Researcher: The target is a cAMP-binding domain transcriptional regulator from Bacteroidota.

Target sequence: MQKHNLTACPLFMRLNAEVIDELIENTIVEKKIYSKGDLIVKQGSSIDYLYLLVDGKVSTEMITSEGNIINIDILEAVVPLAIAFTYAAMPRFPVAVVAMQPTEIYLLSKEKFLRQMMNNEVLFRNFLRITTSFTVFLSAKVAMLSTKSLKSKVALYILNNTTQQQPHFTPKHNQTQLAEYLGVQRPSLARTLGELISDGAIVTQNRKITVLDRRYLEKLVF

Starting minibinder: MEDYYEQVKEILKESGFDTNNIFLVNLIAHYLATLSLVFGDITDNEIKDVVNFTVEKYKPYGGNMSIKELEEFAQDVQEELLEIFRERKKR

Backbone model:
């Protein structure tokens, strides 16, 4: 009997504990233990195993080109990590995964787990359900962000040029050049800056942009 | 596992359907990729069948679905496609 209750994992829904134990025994490669703050996986690294969070809590984070950390989600055991990407043609972690507390991860063989899915309809259906739900979520979010993408781009640009200690800067480009840089029409850029001012997130003075509410801008980026 | 995204866009374009529907293109590509992973042997005709089946199921909604409705739609179509592919695998 395993110390961890794996039956709560969406991947194992409607499987009994005996089947889950056998599946784990036949597929497990390694058990890893992490302390709070440990980097479990680096953004962009290869997904060489099926990662199963069996105990603890992790944050998923994206690191921007300027070194800023954006928290994407918080995951609690028991869940697979990046399951929708695990069997992709180029299986890469889209985010970094960081332990928020003492955390245990099982590394399962991708090949052996795939063979389990080929021989277990319930497991295969669970995999499809989870990955389909992720695909719907991501695609719907991208579609919804198409009307908000300029606001997110402008927010990220401002965040990249400011810090909490220096919450202001003057863009080197005028608004026409900045619109071209961001790949948008100038009237759309002007409207978006006006919206950020109206929201109380920034103020502008002689082309100088000052951040009034940095957390508001951060929420727009993810 | 194969990436079906461009093939799906091409088939949708040939059918006169709006290829700018990011949801539909990604969903169909996802179905093909995951079914190929376990069943293998996804023929060109099967690709077209999956595209056409999903599009015909999608048309009545016209894209006016909440995220919850989109998820329910996607899961329903997935179950139907799974049954179709299981029948073909029976020899």
């Amino acid at each position: 009997m395993q110390k961890h209750n794996l039956t709560a994992c969406p991947l194992f829904m409607r499987l009994n504990a005996e089947v889950i134990d056998e599946l784990i025994e036949n597929t497990i490669v390694e058990k890893k233990i992490y302390s709070k703050g440990d980097l479990i996986v680096k953004q962009g690294s290869s997904i060489d195993y099926l990662y199963l969070l069996v105990d603890g809590k992790v944050s998923t984070e994206m690191i921007t080109s300027e070194g800023n950390i954006i928290n994407i989600d918080i995951l609690e055991a028991v869940v697979p990590l990046a399951i929708a990407f695990t069997y992709a043609a180029m299986p890469r972690f889209p985010v970094a995964v960081v332990a928020m507390q003492p955390t245990e991860i099982y590394l399962l063989s991708k090949e052996k787990f795939l063979r389990q899915m080929m021989n277990n309809e319930v497991l295969f259906r669970n995999f499809l359900r989870i990955t389909t739900s992720f695909t719907v979520f991501l695609s719907a979010k991208v579609a919804m962000l198409s009307t908000k993408s300029l606001k997110s781009k402008v927010a990220l640009y401002i965040l990249n040029n400011t810090t909490q200690q220096q919450p202001h800067f003057t863009p080197k480009h005028n608004q026409t050049q900045l619109a071209e840089y961001l790949g948008v029409q100038r009237p759309s850029l002007a409207r978006t800056l006006g919206e950020l001012i109206s929201d109380g997130a920034i103020v502008t003075q002689n082309r100088k942009i000052t951040v009034l509410d940095r957390r508001y801008l951060e929420k727009l980026v993810f | 596992m194969e990436d079906y995204y461009e093939q799906v866009k091409e088939i949708l374009k040939e059918s006169g359907f709006d290829t700018n529907n990011i949801f539909l293109v990604n969903l169909i590509a996802h179905y093909l990729a995951t079914l190929s992973l376990v069943f293998g042997d996804i023929t060109d005709n099967e690709i077209k069948d999956v595209v056409n089946f999903t599009v015909e199921k999608y048309k009545p909604y016209g894209g006016n679905m909440s995220i919850k409705e989109l998820e329910e739609f996607a899961q329903d179509v997935q179950e139907e496609l799974l049954e179709i592919f299981r029948e073909r695998k029976k020899r």

Modeller: Every structure and every change in binding here is computed from modelled interfaces, and none is measured.

Researcher: The first round makes Leu70Gln in the binder's fourth helix. What happens?

Modeller: Computed binding goes up, and this becomes the running best. Leucine only grazes the target's Val136, as does glutamine, while the binder's Phe23 loses contact with the target's Ser139. Those contacts don't explain the gain, though a polar side chain may suit a position so lightly covered by the target.

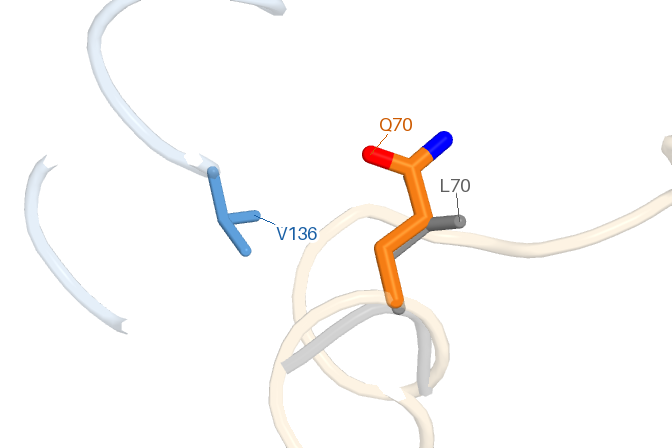
Leu70Gln beside the target's Val136, with the old side chain gray, the new one orange and target residues blue, as in all the close-ups. Only one of the repeated predictions is pictured each time, with dashes for its possible hydrogen bonds; the text follows the consensus of the predictions, so the two can differ.

Researcher: With Gln70 in place, what about Phe23Tyr and Ala74Pro?

Modeller: The pair is predicted to be severely damaging and is dropped. No reliable binding arrangement emerges. Beforehand, Phe23 in the second helix rests against the target's Val136, and Ala74 in the fourth lies at the edge of the target's Thr132 and Val136. Proline could disrupt its helix, or tyrosine's hydroxyl could sit poorly against valine, but their effects can't be separated.

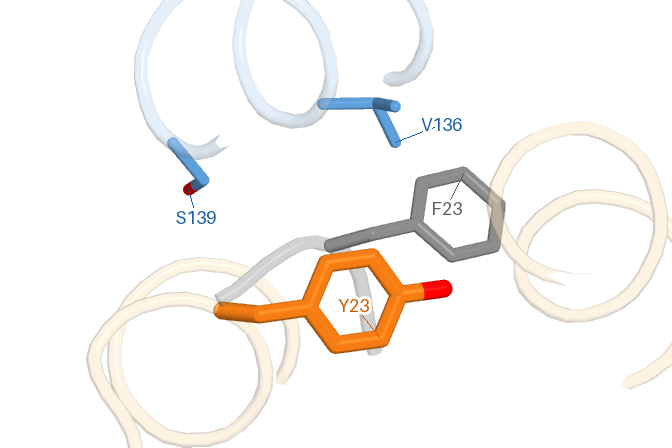
Phe23Tyr with the target's Val136 and Ser139.

Researcher: How do Ile22Met, Asn26Lys and Leu82Gln fare together?

Modeller: Computed binding goes down, so none is kept. In the second helix, Ile22 lies against the target's Ser139 and Val142, and Asn26 hydrogen bonds to that serine. Methionine and lysine manage only glancing contact. In the fourth helix, glutamine loosens Leu82's hydrophobic contact with the target's Phe124. The binder also shifts, and its His30 loses a hydrogen bond to the target's Thr135. Any of these losses could contribute.

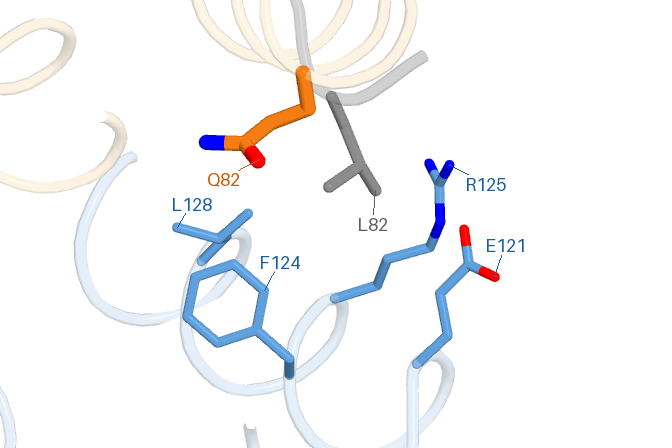
Leu82Gln near the target's Glu121, Phe124, Arg125 and Leu128.

Researcher: And Ser15Glu, Glu71Lys and Arg86Lys?

Modeller: That combination is predicted to be deleterious and is set aside. Position 15, in the first helix, has no lasting target contact either way. In the fourth helix, Lys86 preserves arginine's salt bridge to the target's Glu121. Lys71 lies against the target's Ser133 and Val136 but lacks glutamate's hydrogen bond to the serine. That is a plausible cost, despite a new salt bridge from the binder's Glu83 to the target's Arg125.

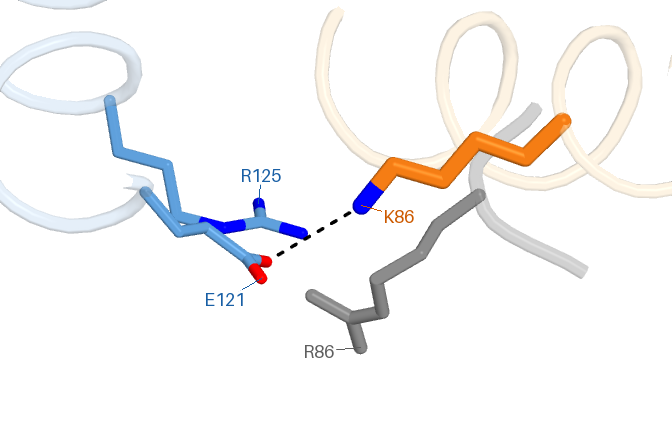
Arg86Lys with the target's Glu121 and Arg125.

Researcher: What comes of Leu27Met, Ala74Ile and Leu82Arg?

Modeller: Computed binding goes down sharply, and the running best stands. The complex is too uncertain to read new contacts from. Originally, Leu27 in the second helix brushes the target's Thr132 and Thr135. Isoleucine may be too bulky for Ala74's place, and arginine puts a charge where Leu82 meets the target's Phe124, but neither suspect is tested alone.

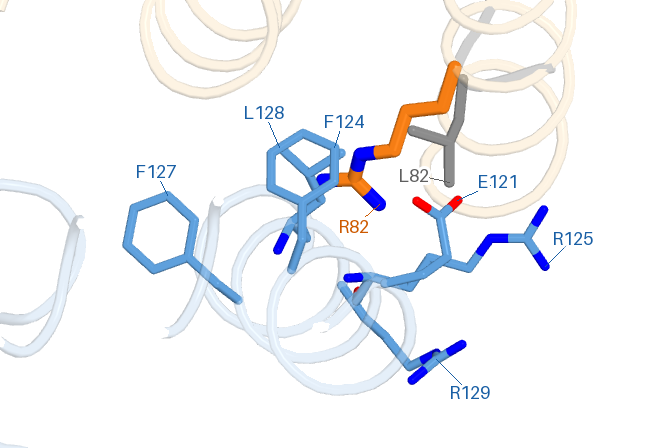
Leu82Arg laid onto the earlier pose, among the target's Glu121, Phe124, Arg125, Phe127, Leu128 and Arg129.

Researcher: Next are Ile67Leu and Glu69Asp, both in the fourth helix.

Modeller: They are predicted to be neutral and aren't carried forward. Ile67 contacts the target's Ala140 and Asn160, with a backbone hydrogen bond to the latter, whereas leucine only skims the target's Val136 and Ala140. The shorter Asp69 loses glutamate's contact with the target's Thr163. I infer that these contacts contribute little.

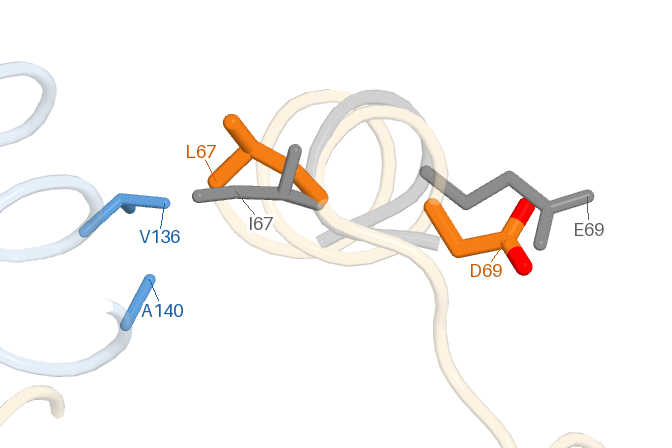
Ile67Leu and Glu69Asp with the target's Val136 and Ala140, the old binder laid onto the new pose.

Researcher: What does Gln75Phe do by itself?

Modeller: Computed binding stays about level, so the running best keeps glutamine. From the fourth helix, Gln75 hydrogen bonds to the target's Ser133 and to the backbone of its Arg129. Phenylalanine can't make those bonds, but its ring lies against the target's Leu128 and Arg129. The binder's Val38 also gains contact with the target's Met118. Nonpolar contact seems to make up for the lost polar bonds.

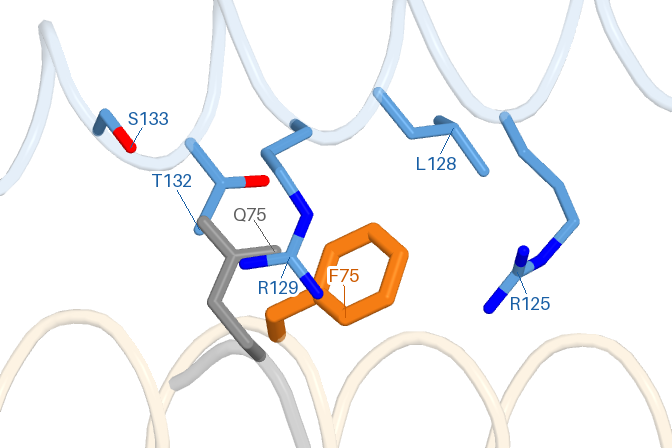
Gln75Phe with the target's Arg125, Leu128, Arg129, Thr132 and Ser133.

Researcher: Suppose the mutations are Glu69Asp, Ala74Met and Arg86Leu.

Modeller: They are predicted to be highly deleterious and are discarded, with no trustworthy placement of the binder. Asp69 appears earlier in a neutral pair, which points toward the other two. Leucine cannot replace Arg86's salt bridge to the target's Glu121, and methionine may crowd the space Ala74 occupies near the target's Thr132 and Val136.

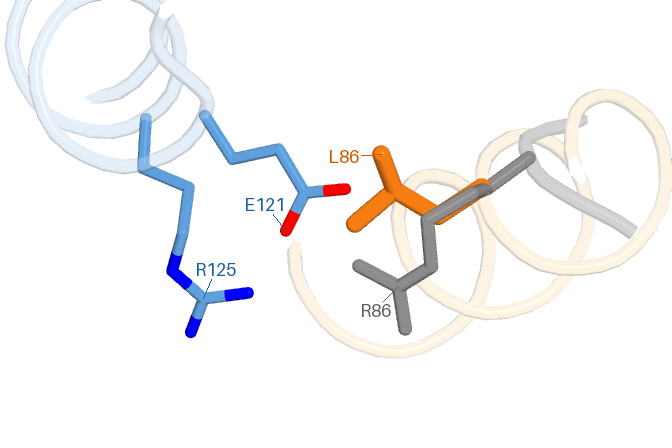
Arg86Leu with the target's Glu121 and Arg125.

Researcher: How about the charge reversal Glu79Lys, in the fourth helix?

Modeller: It is predicted to be tolerated, with no real gain, and isn't adopted. Glu79 forms a salt bridge with the target's Arg125, while lysine finds no stable partner. The binder's Glu83, one helical turn along, takes up that arginine instead, which may be why the reversal costs so little.

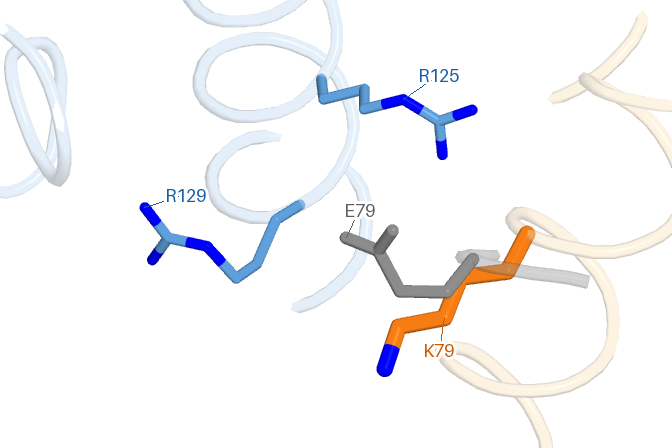
Glu79Lys near the target's Arg125 and Arg129.

Researcher: And Leu37Arg, in the second helix?

Modeller: Computed binding goes down steeply, so leucine stays. Leu37 nestles against the target's Tyr87, Leu114 and Phe127. Arginine keeps the Leu114 contact and forms a salt bridge to the target's Glu111, but gives up the aromatic rings. The binder moves, and farther along the helix its Ile22, Phe23 and Asn26 lose their contacts with the target's Val142, Val136 and Ser139, respectively. A new charge pair apparently can't repay the disturbed hydrophobic fit.

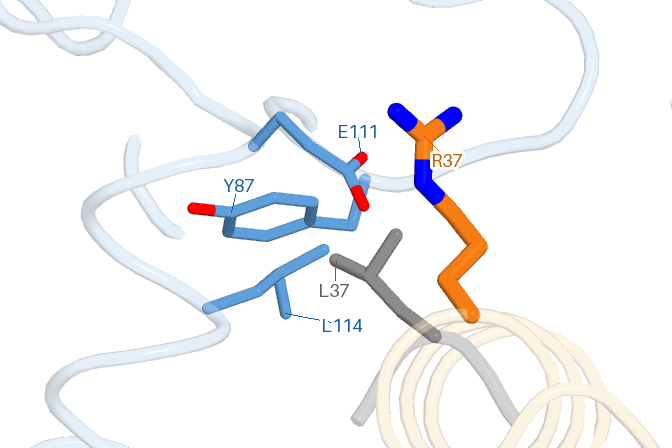
Leu37Arg with the target's Tyr87, Glu111 and Leu114, the old binder laid onto the new pose.

Researcher: What is the prediction for His30Leu, Gln78Asn and Arg86Asn?

Modeller: The set is predicted to be very damaging and is left behind. His30, in the second helix, hydrogen bonds to the target's Thr132 and Thr135. Leucine still touches this threonine-rich patch but has no polar group to offer it. In the fourth helix, Asn78 retains glutamine's hydrogen bond to Thr132, while Asn86 loses the salt bridge to the target's Glu121. The losses at 30 and 86 are the likeliest causes, in unknown proportion.

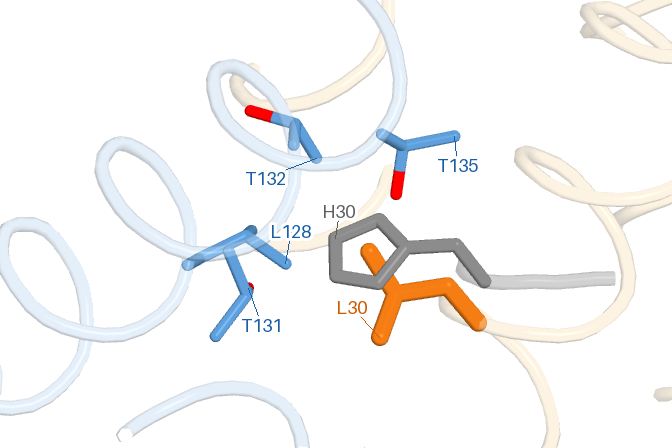
His30Leu with the target's Leu128, Thr131, Thr132 and Thr135.

Researcher: Now Leu35Met, Gln75Phe and Lys90Ala?

Modeller: These are predicted to be beneficial, and all three enter the running best. In the second helix, Met35 reaches the target's Leu128, where leucine has no sustained contact. Phe75 trades glutamine's hydrogen bonds for close contact with the target's Arg129, Thr132 and Ser133, and the binder's Val38 meets the target's Met118. Position 90, near the binder's end, stays off the interface. Since Phe75 alone is neutral, the gain probably needs at least one of its companions.

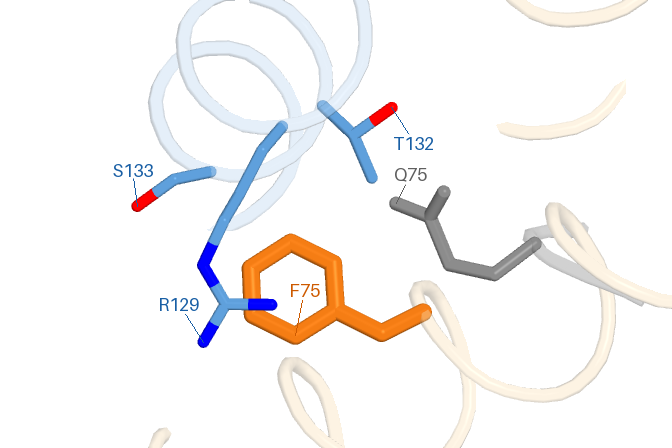
Gln75Phe with the target's Arg129, Thr132 and Ser133.

Researcher: On that background, what does Phe17Tyr do?

Modeller: It is predicted to be neutral and isn't retained. Neither ring makes lasting contact with the target from this binder loop, so the added hydroxyl presumably has little to affect.

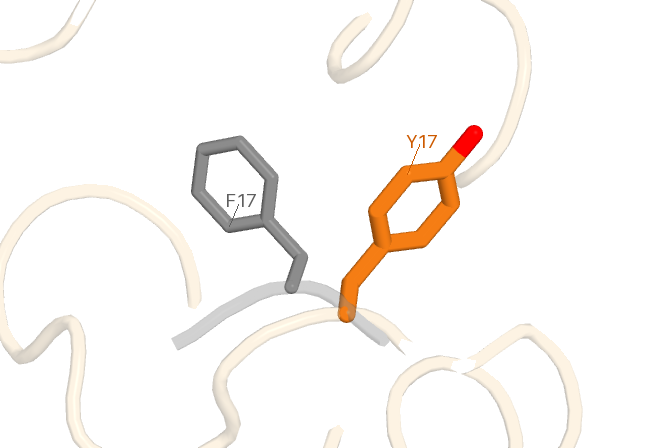
Phe17Tyr, with no target residue close enough to be drawn.

Researcher: What follows from Met1Ile, Ala74His and Arg86Lys?

Modeller: Computed binding goes down a long way, and the running best is unchanged. Met1, at the binder's tip, leans on the target's Tyr87 and makes backbone hydrogen bonds with its Tyr87 and Ala89. Isoleucine loses all of that. Lys86 misses the target's Glu121 this time, and the binder's His30 loses its hydrogen bonds to the target's Thr132. His74, like alanine, makes only slight contact. Every replacement of Ala74 so far accompanies a large drop, though always alongside other mutations.

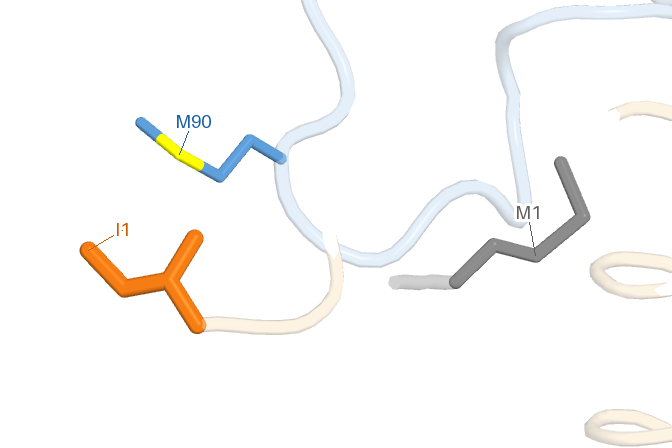
Met1Ile with the target's Met90, the old binder laid onto the new pose.

Researcher: What about Tyr31Phe with Glu56Ser?

Modeller: The pair is predicted to be advantageous, and both join the running best. In the second helix, Tyr31 just brushes the target's Thr132, whereas phenylalanine settles against its Leu128. Nearby, the binder's Thr34 gains the target's Phe124 and Phe127, although Met35 leaves Leu128, and His30 swaps a hydrogen bond to the target's Thr135 for one to Thr131. Removing the hydroxyl may suit this hydrophobic patch. Position 56, in the third helix, stays clear of the target, but an indirect contribution remains possible.

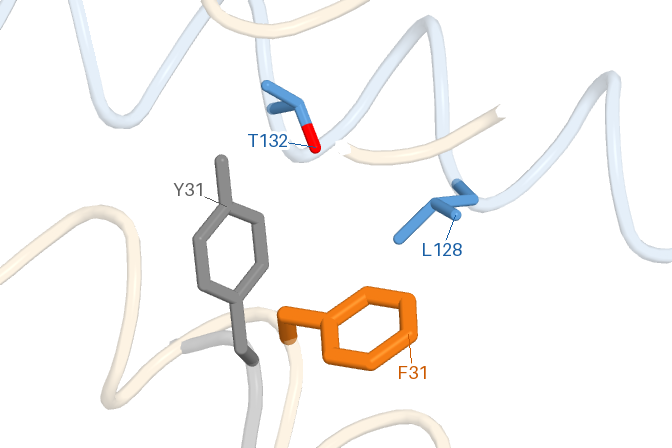
Tyr31Phe with the target's Leu128 and Thr132.

Researcher: How do Leu37Pro and Gln70Asp compare with that?

Modeller: They are predicted to be strongly deleterious, and neither is kept. Proline touches the target's Leu114 but loses Tyr87, and the binder's neighbouring Val38 and Phe39 lose the target's Met117 and Met118, respectively. That would fit proline distorting the helix. Asp70 grazes the target's Val136 just as glutamine does, though its charge could also matter.

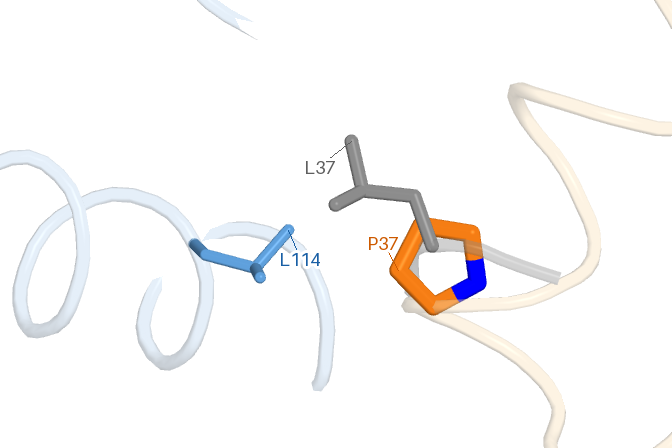
Leu37Pro with the target's Leu114, the old binder laid onto the new pose.

Researcher: And Leu37Ile with Glu83Asp?

Modeller: Computed binding goes down, so the running best holds. Isoleucine keeps leucine's contacts with the target's Tyr87 and Leu114, and Asp83, in the fourth helix, gains a salt bridge to the target's Arg125. However, the binder's Val38 loses the target's Met117, and Phe39 loses the target's Met118 and Phe124. Isoleucine's branching close to the backbone may unsettle these neighbours, although the pair doesn't isolate that.

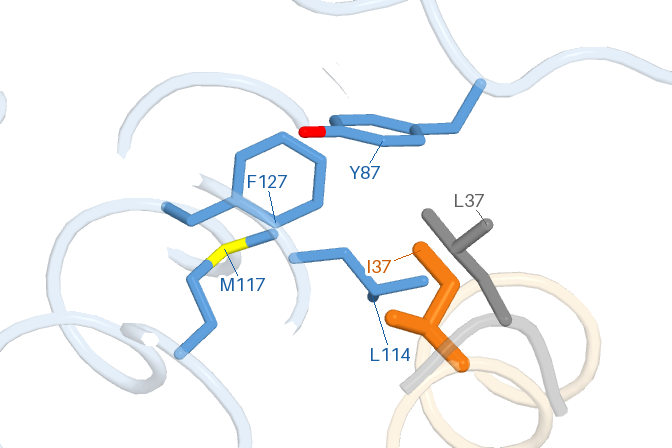
Leu37Ile with the target's Tyr87, Leu114, Met117 and Phe127, the old binder laid onto the new pose.

Researcher: Which design is best overall?

Modeller: It carries Tyr31Phe, Leu35Met, Glu56Ser, Leu70Gln, Gln75Phe and Lys90Ala. Its predicted binding is far better than the starting design's, and its interface is modelled with confidence.

Final sequence: MEDYYEQVKEILKESGFDTNNIFLVNLIAHFLATMSLVFGDITDNEIKDVVNFTVSKYKPYGGNMSIKEQEEFAFDVQEELLEIFRERKAR

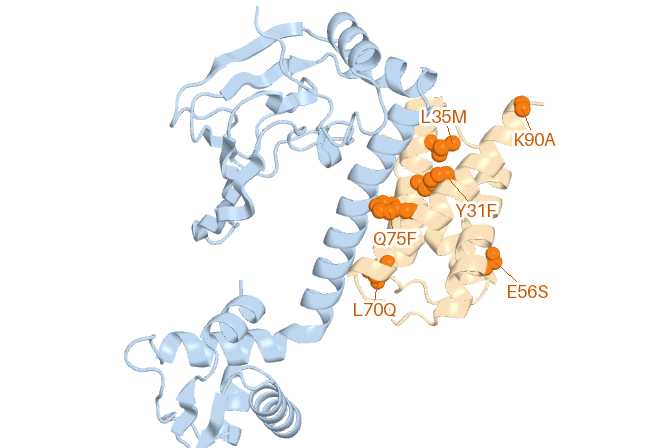
The whole final complex, with the target pale blue, the binder pale orange and side chains that differ from the start as orange spheres.

Researcher: So what does this target want from a binder?

Modeller: The predictions favor a hydrophobic face built from the binder's second and fourth helices. Leucine at 37 is preferred against the target's Tyr87 and Leu114. The binder's Phe31, Thr34, Met35, Val38, Phe39 and Leu82 cover the target's patch of Met117, Met118, Phe124, Phe127 and Leu128. Toward the edges, the binder's Met1 meets the target's Tyr87, while Ile22 and Phe23 lie along the stretch from the target's Val136 to Ala143.

They also favor polar partners for the target's hydroxyl groups: His30 and Gln78 at its Thr131 and Thr132, Asn26 at its Ser139 and Glu71 at its Ser133. Arginine at 86 pairs with the target's Glu121. Much of this support comes from combined mutations, so individual contributions are uncertain. Position 70 does better with glutamine than leucine, position 75 accepts glutamine or phenylalanine, and Glu79 appears replaceable with Glu83 nearby.

The predictions argue against a charge at 37, proline within the contacting helices and, tentatively, anything larger than alanine at 74 or a polar residue at 82. They also discourage trading hydrophobic contact for a new salt bridge.